# Fitting a nanobody to a DUF1330 domain-containing protein

The site on this DUF1330 domain-containing protein poses a mixed chemical problem. Where its helices meet its strands, aliphatic and aromatic side chains lie among polar groups and charges. A binder has to cover the oily surface without crowding it or burying polar atoms that have no partner.

Target sequence: MAALFIAQVQVDDADAYGAYSAAAGASIGTHSARPKAITDDPVVVEGSWHGPRTIVLEFDDVDAAKAWYYSDEYQEAKKLRESGVVVNAVIVPCF

Starting nanobody: EVQLVESGGGLVQPGGSLRLSCAASGRTSSIFIMAWYRQAPGKGRELVAGINLEGKINYADSVKGRFTISRDNAKNTLYLQMNSLRPEDTAVYYCAAKDNFFNIDSFDNPDEYNYWGQGTLVTVSS

Modelled complex:
Amino acid sequence: MAALFIAQVQVDDADAYGAYSAAAGASIGTHSARPKAITDDPVVVEGSWHGPRTIVLEFDDVDAAKAWYYSDEYQEAKKLRESGVVVNAVIVPCF
Amino acid sequence: EVQLVESGGGLVQPGGSLRLSCAASGRTSSIFIMAWYRQAPGKGRELVAGINLEGKINYADSVKGRFTISRDNAKNTLYLQMNSLRPEDTAVYYCAAKDNFFNIDSFDNPDEYNYWGQGTLVTVSS
């Protein structure tokens, strides 16, 4: 059952996000992640939307998404965005 | 495995025009940014122009108004139309591509590009 990693990203420090994004991109190469969407202009149809940068990655299942997220590679990348970047993220199981 | 092959370089007089092409092959569906870089003798590589999947374009200040980047997704080909060429535009021009998903607006850091062509020489001289 596929799973989606969905993130809302507010970038307050572009240099921090640049460093994070380079390392995060490298972390995907060691896992079976499939990019599905990235935009700063999601179409908000109801309510308010944090970010506004919206990122969607697809994985083979929830365990694969967790393996990537908690991997040493991604967790090292995540340290680069601990200041100046606000992230809300979930892993959503698909049918 | 993306391969990039540039063409269209050559010798041109100041004020002249050239059109560079970059043919991409292989796993091109995973490419999020393509760009033209150039390297003059004794200098590092610098961004000339980049374009992402959303069609957002970034030009170096030194080429704005003279150069136009475009991409033909059906042919997997990147173009650079260079007009009003100057001697300082003399360089080896490289096509570059990036499969880094997390930042589709980061054009100007060459270390972030995964794939590079071998380059095509543009000489602007009288």

Every structure and effect described here is a computational prediction, not a measurement. Numbering is sequential along each chain and follows no antibody scheme, and residues belong to the binder unless marked as the target's. Each trial modifies the baseline, the best design up to that point.

## Trial 1

F101→W and D105→W place two tryptophans in CDR3. F101 lies against target P35, A37, I38, I55 and L57, while D105 forms a salt bridge with target R53 near the like-charged target D40. Once both are introduced, the predicted interaction persists about unaltered, and the baseline stays.

W101 meets target I28, A33, P35, I38 and L57. W105 covers target I38, T39, D40 and R53, hydrogen bonding to the aspartate. The new packing may merely offset the lost salt bridge.

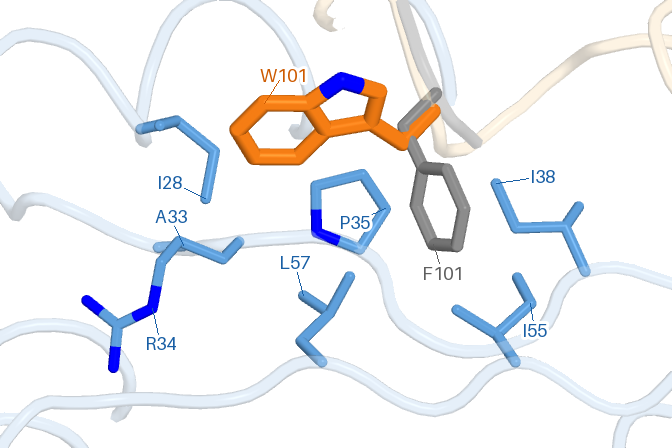
F101→W beside target I28, P35, I38 and L57, with the old side chain gray, the new one orange and target residues blue. Throughout, dashed lines are the polar contacts of just the one model drawn; some don't hold up in repeat predictions, and the text doesn't count them.

## Trial 2

F101→V and F102→I exchange neighboring rings for branched aliphatics. F101 faces the target's strands, while F102 contacts target S21, A24, G25, I28 and W68 and makes a backbone hydrogen bond to target Y17. Carrying both, the binder is expected to attach less firmly.

No reliable pose emerges, so lost aromatic packing is only a possible cause.

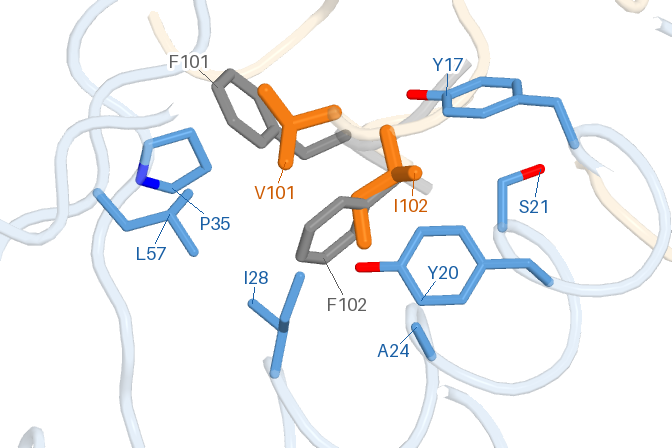
F101→V and F102→I with target Y17, I28, P35 and L57.

## Trial 3

F102→T replaces the ring that faces the target's helices. N103→R replaces an amide that touches target Y17 and S21 and hydrogen bonds to target R53. For this pair, the predicted binding verdict is unfavorable.

The variant's placement is uncertain. Threonine offers less nonpolar surface, and arginine could repel target R53.

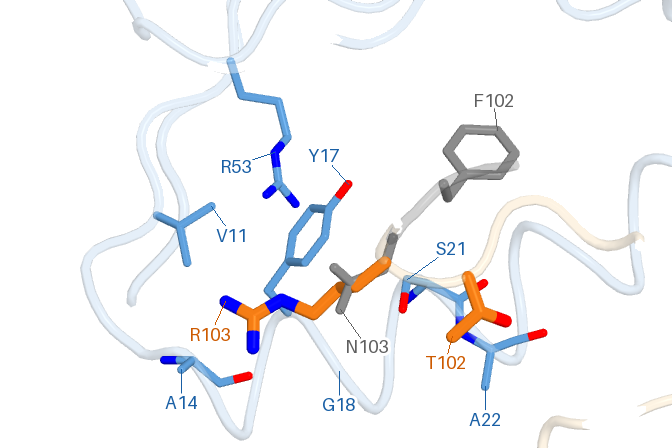
F102→T and N103→R, laid onto the earlier design's pose, with target Y17, S21 and R53.

## Trial 4

L53→I alters a CDR2 residue with no consistent target contact, and F101→P replaces the ring spanning the target's strands. Once these are introduced, the modelled interaction strengthens, and both enter the baseline.

I53 also lacks a consistent partner. P101 keeps only target P35 and L57, while F32 gains target I38. Proline may hold CDR3 in a useful shape by restricting its backbone, though this trial does not separate the mutations.

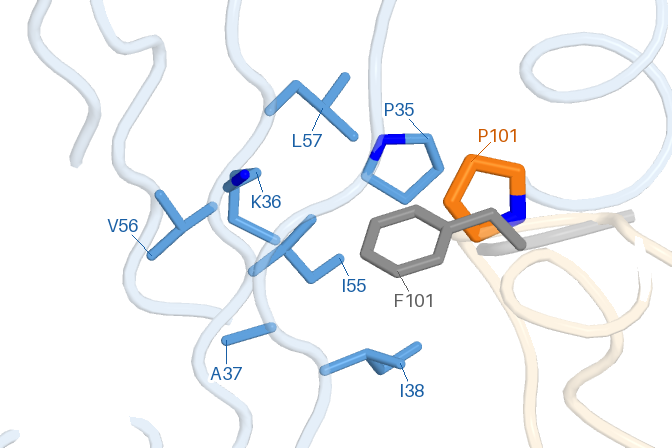
F101→P with target P35, I38, I55 and L57.

## Trial 5

N100→K replaces a hydrogen bond partner of the target S21 backbone, and I104→W enlarges a residue resting on target I38. With these, the binder is predicted to attach far less firmly.

No dependable structure results. Lysine may be too long to keep the hydrogen bond, or tryptophan too bulky for the strand surface.

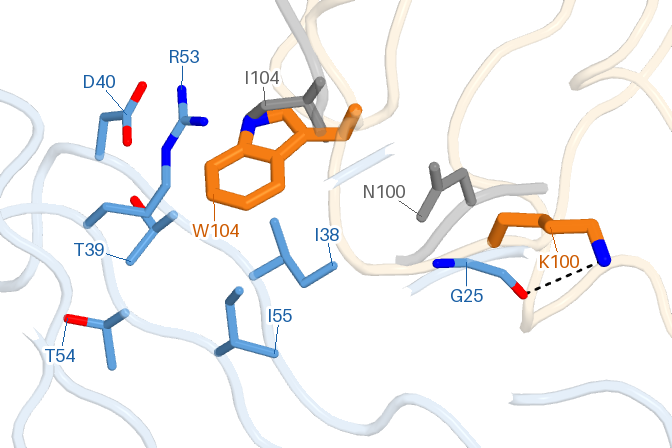
N100→K and I104→W with target G25, I38, R53 and I55.

## Trial 6

D99→L removes an acid with no stable target contact, while N100→D puts one where the amide bonds to target S21. The computed binding verdict is strongly unfavorable.

The contacts are unresolved. Aspartate's side chain cannot donate a hydrogen bond as asparagine's does, which would matter opposite a backbone carbonyl.

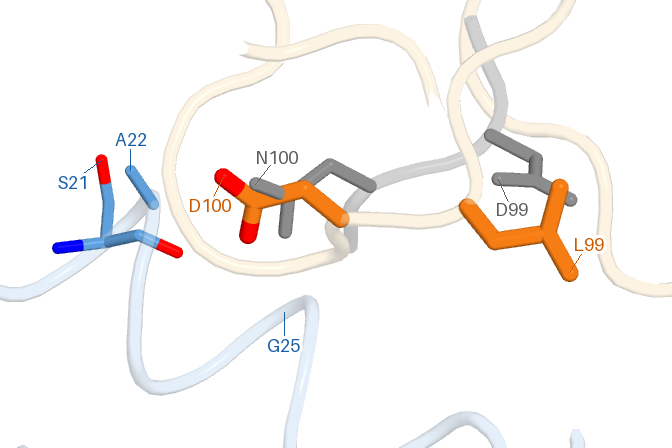
D99→L and N100→D with target S21, A22 and G25.

## Trial 7

N58→K in CDR2 and N114→H in CDR3 change residues that make no regular contact with the target. With both in place, the predicted interaction remains much the same, and neither is kept.

The new side chains do not engage the target either, which probably explains the indifference.

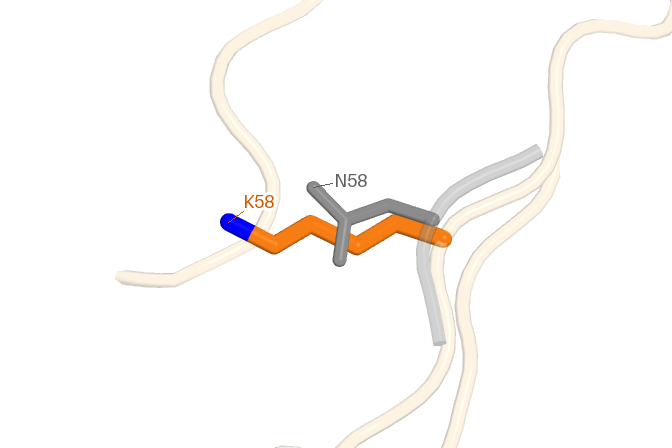
N58→K, with no target residue close enough to draw.

## Trial 8

F32→Y and F102→Y each add a hydroxyl. F32, in CDR1, lies on target P35 and I38, while F102 now sits among target Y20, S21, A24, G25, I28, L57 and W68. Carrying these tyrosines, the binder is expected to hold far less firmly.

The variant cannot be placed reliably. Burying a hydroxyl without a partner could be costly at either position.

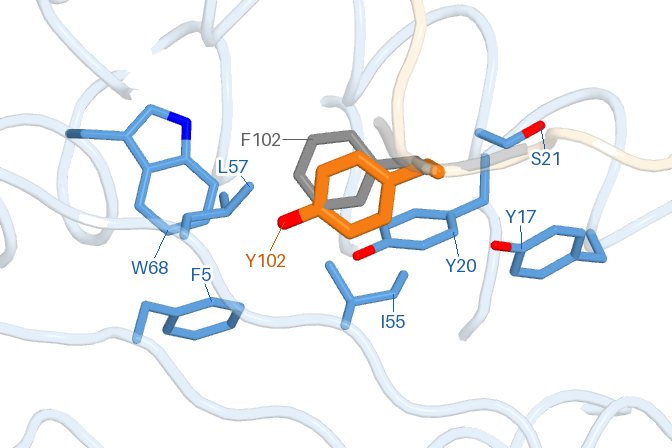
F102→Y with target F5, Y17, Y20, L57 and W68.

## Trial 9

F32→T shrinks the side chain on target P35 and I38. E54→K reverses the charge of a CDR2 residue that touches and hydrogen bonds to target T39. The predicted binding verdict is favorable, and both join the baseline.

T32 retains target P35, and K54 bonds to the target I38 backbone. R27 gains a hydrogen bond to target S32, and N100 reaches target G25. Meanwhile P101 loses target P35, and F102 loses target Y20 and G25. The benefit may come from this broader resettling, or from lysine better suiting the vicinity of target D40.

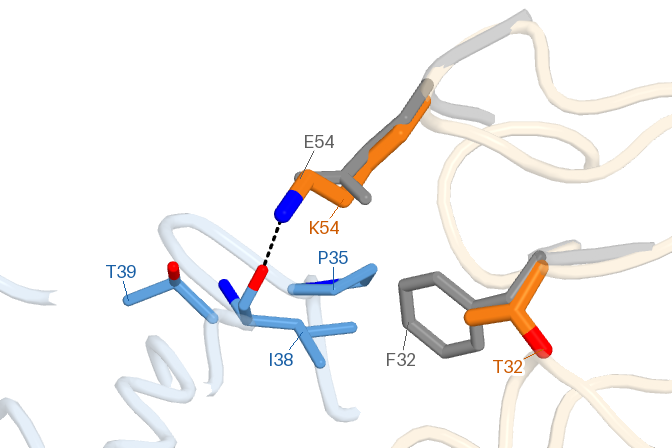
F32→T and E54→K, with the old binder laid onto the new pose, beside target P35, I38 and T39.

## Trial 10

S29→W enlarges a CDR1 residue that grazes target R34 and P35. F102→I replaces the ring among target S21, A24, I28, I55, L57 and W68. Once they are introduced, the computed interaction weakens sharply.

There is no trustworthy pose to inspect. Isoleucine may underfill the ring's space, consistent with trial 2, although tryptophan could also crowd the edge.

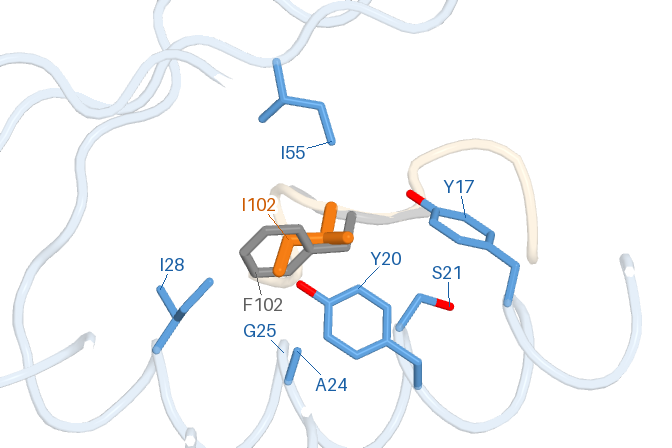
F102→I with target Y17, S21, A24, I28 and I55.

## Trial 11

D99→I and E112→Y replace two CDR3 acids. D99 now skims target G25, I28 and G29, and E112 just reaches target A22. With this pair, the binder is predicted to attach more firmly, and both are carried forward.

I99 settles against target I28 and G29, and Y112 against target A22. S29 also gains packing with target R34, and S30 bonds to the target A33 backbone. This uncharged helix face probably suits these side chains better than carboxylates, which are costly to strip of water.

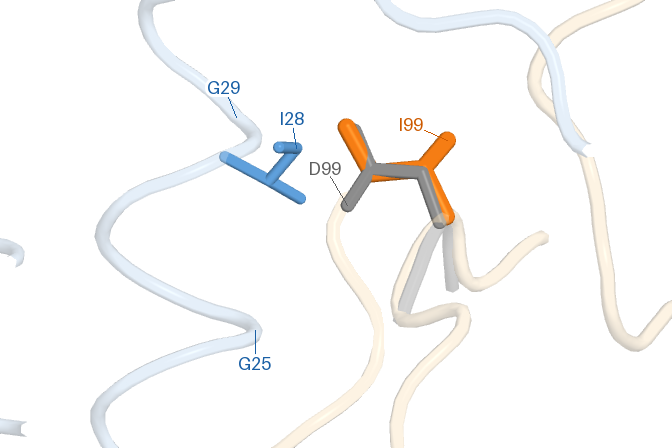
D99→I with target G25, I28 and G29.

## Trial 12

P101→F restores the original ring where proline touches target L57, and Y112→D replaces the ring on target A22. The modelled binding verdict is strongly unfavorable.

F101 reaches target I28, A33, R34, P35 and L57, but D112 scarcely meets target A22. I99 loses target G29, and N100 loses target G25. The loop appears to trade its fit along the helix for packing around F101, and the acid may add a penalty.

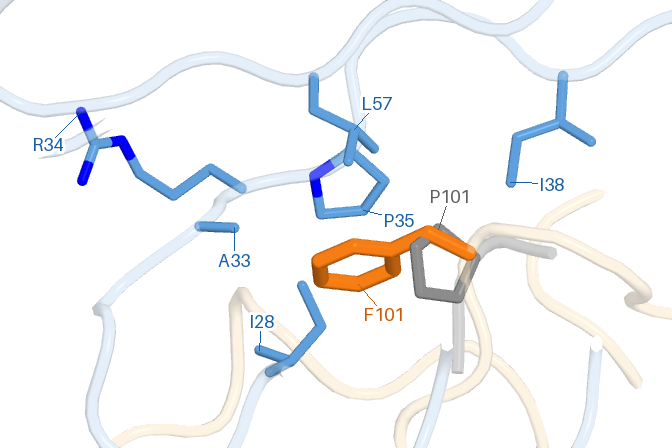
P101→F with target I28, A33, R34, P35 and L57.

## Trial 13

N58→K, away from the interface, accompanies P101→F at the contact with target L57. Once both are present, the predicted interaction weakens greatly.

K58 remains unengaged. F101 contacts target I28, A33, P35 and L57, and F102 regains target Y20. However, I99 loses target G29, and N100 loses both target G25 and its bond to target S21. Since N58→K belongs to a neutral pair in trial 7, P101→F is the likely cause, perhaps by displacing its neighbors.

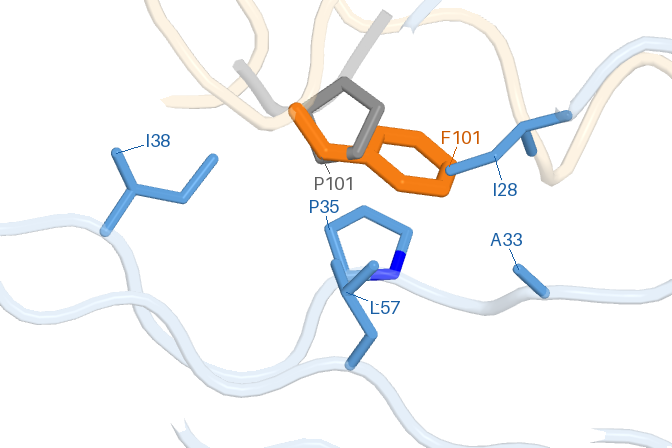
P101→F with target I28, A33, P35, I38 and L57.

## Trial 14

R27→N shortens a CDR1 residue that now only brushes target S32, and P101→W puts an indole at the contact with target L57. Carrying both, the binder is expected to attach much less firmly.

No clear pose explains this. Tryptophan is tolerated in trial 1, but there it replaces phenylalanine, so the cost here may lie in losing proline.

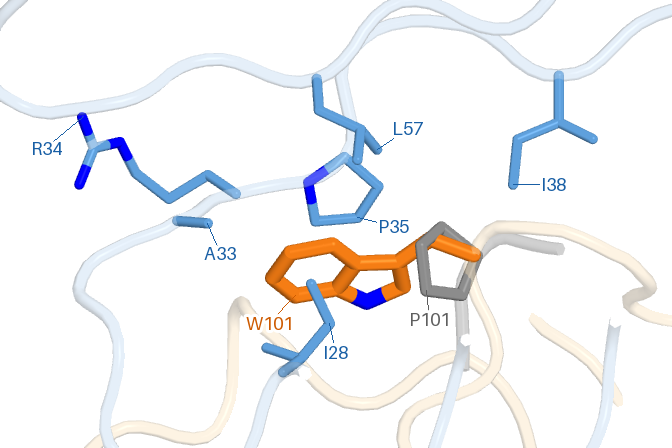
P101→W with target I28, P35, I38 and L57.

## Trial 15

N100→L removes the amide that bonds to target S21 and rests on target G25. P101→F replaces the proline on target L57. The computed binding verdict is heavily unfavorable.

The pose shifts. L100 hardly reaches target S21, and F101 meets target A24, L57 and W68, while F102 loses that tryptophan. I99 swaps target G29 for G25, and R27 engages target T30. The adjacent rings may be competing for one hydrophobic patch.

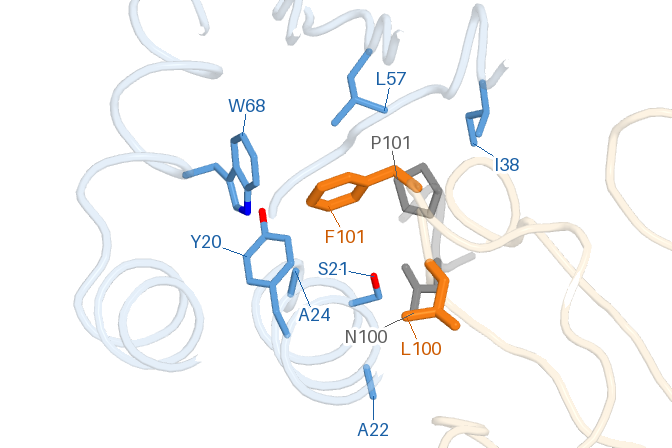
N100→L and P101→F with target S21, A24, L57 and W68.

## Trial 16

P101→F and I104→M change the residues touching target L57 and I38, respectively. With them, the modelled interaction weakens markedly.

The bound arrangement is uncertain. Losing proline could account for the result, so methionine's own effect is unknown.

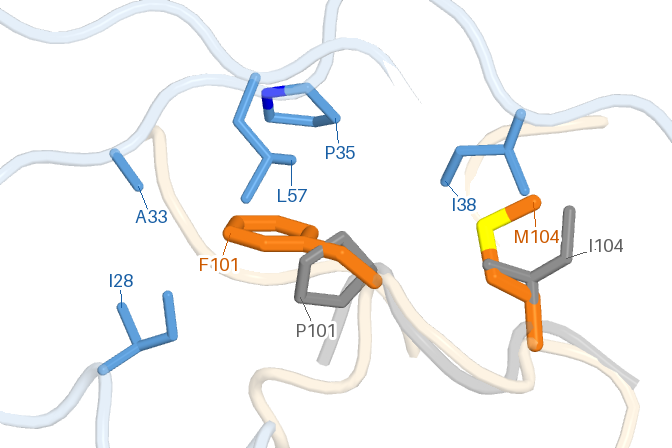
P101→F and I104→M with target I28, P35, I38 and L57.

## Trial 17

F102→Y adds a hydroxyl to the ring between the target's helices and strands, and N103→S shortens a residue in light contact with target S21. So modified, the binder is predicted to attach far less firmly.

Y102 keeps the backbone bond to target Y17 and contacts target Y20, S21, A24 and I55, but loses target I28, L57 and W68. S103 still only grazes target S21. This suggests that the pocket accommodates a hydroxyl poorly, in line with trial 8.

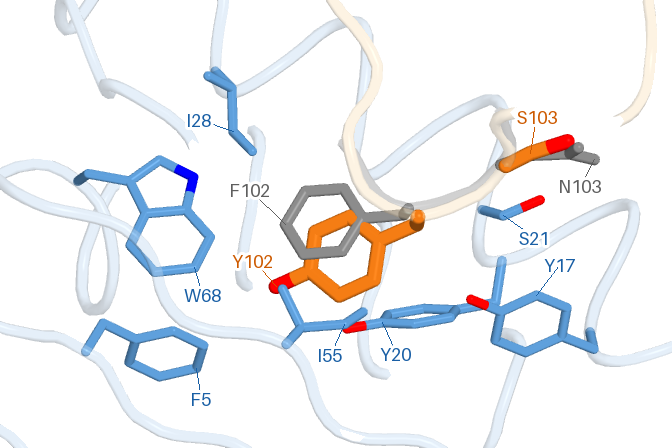
F102→Y and N103→S with target Y17, Y20, I28, I55 and W68.

## The resulting design

The best design is that of trial 11: EVQLVESGGGLVQPGGSLRLSCAASGRTSSITIMAWYRQAPGKGRELVAGINIKGKINYADSVKGRFTISRDNAKNTLYLQMNSLRPEDTAVYYCAAKINPFNIDSFDNPDYYNYWGQGTLVTVSS

It carries F32→T, L53→I, E54→K, D99→I, F101→P and E112→Y. Its predicted binding ranks far above the start's, with moderate confidence in the modelled interface.

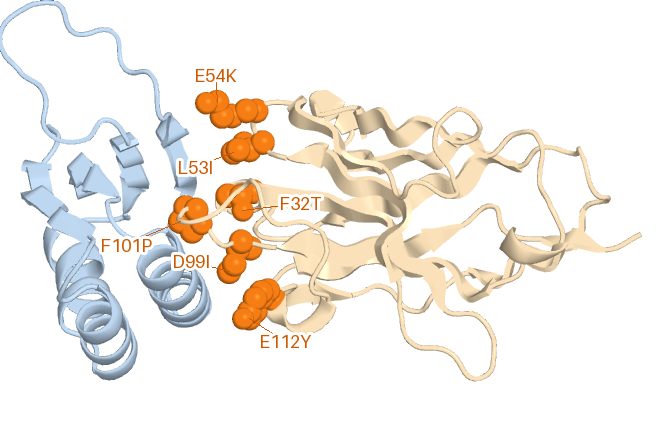
The final complex, with the target pale blue, the binder pale orange and side chains that differ from the start as orange spheres.

## What this target wants

The predictions favor an interface carried by CDR3. At its center, F102 fills the hydrophobic pocket around target I28, I55, L57 and W68, P101 probably shapes the loop, and N100 hydrogen bonds to the target S21 backbone. Uncharged packing residues flank them: I99 on target I28 and G29, I104 on target I38, and Y112 on target A22. Along the strand edge, the favored design places small polar S29, S30 and T32 against target A33 to P35, I53 on target P35, and K54 at the target I38 backbone.

Because all mutations come in pairs, individual preferences remain inferences. The predictions favor avoiding tyrosine or smaller side chains at binder position 102, replacement of N100, acids facing the helix, and aromatic rings in place of P101, even when those rings touch more of the target.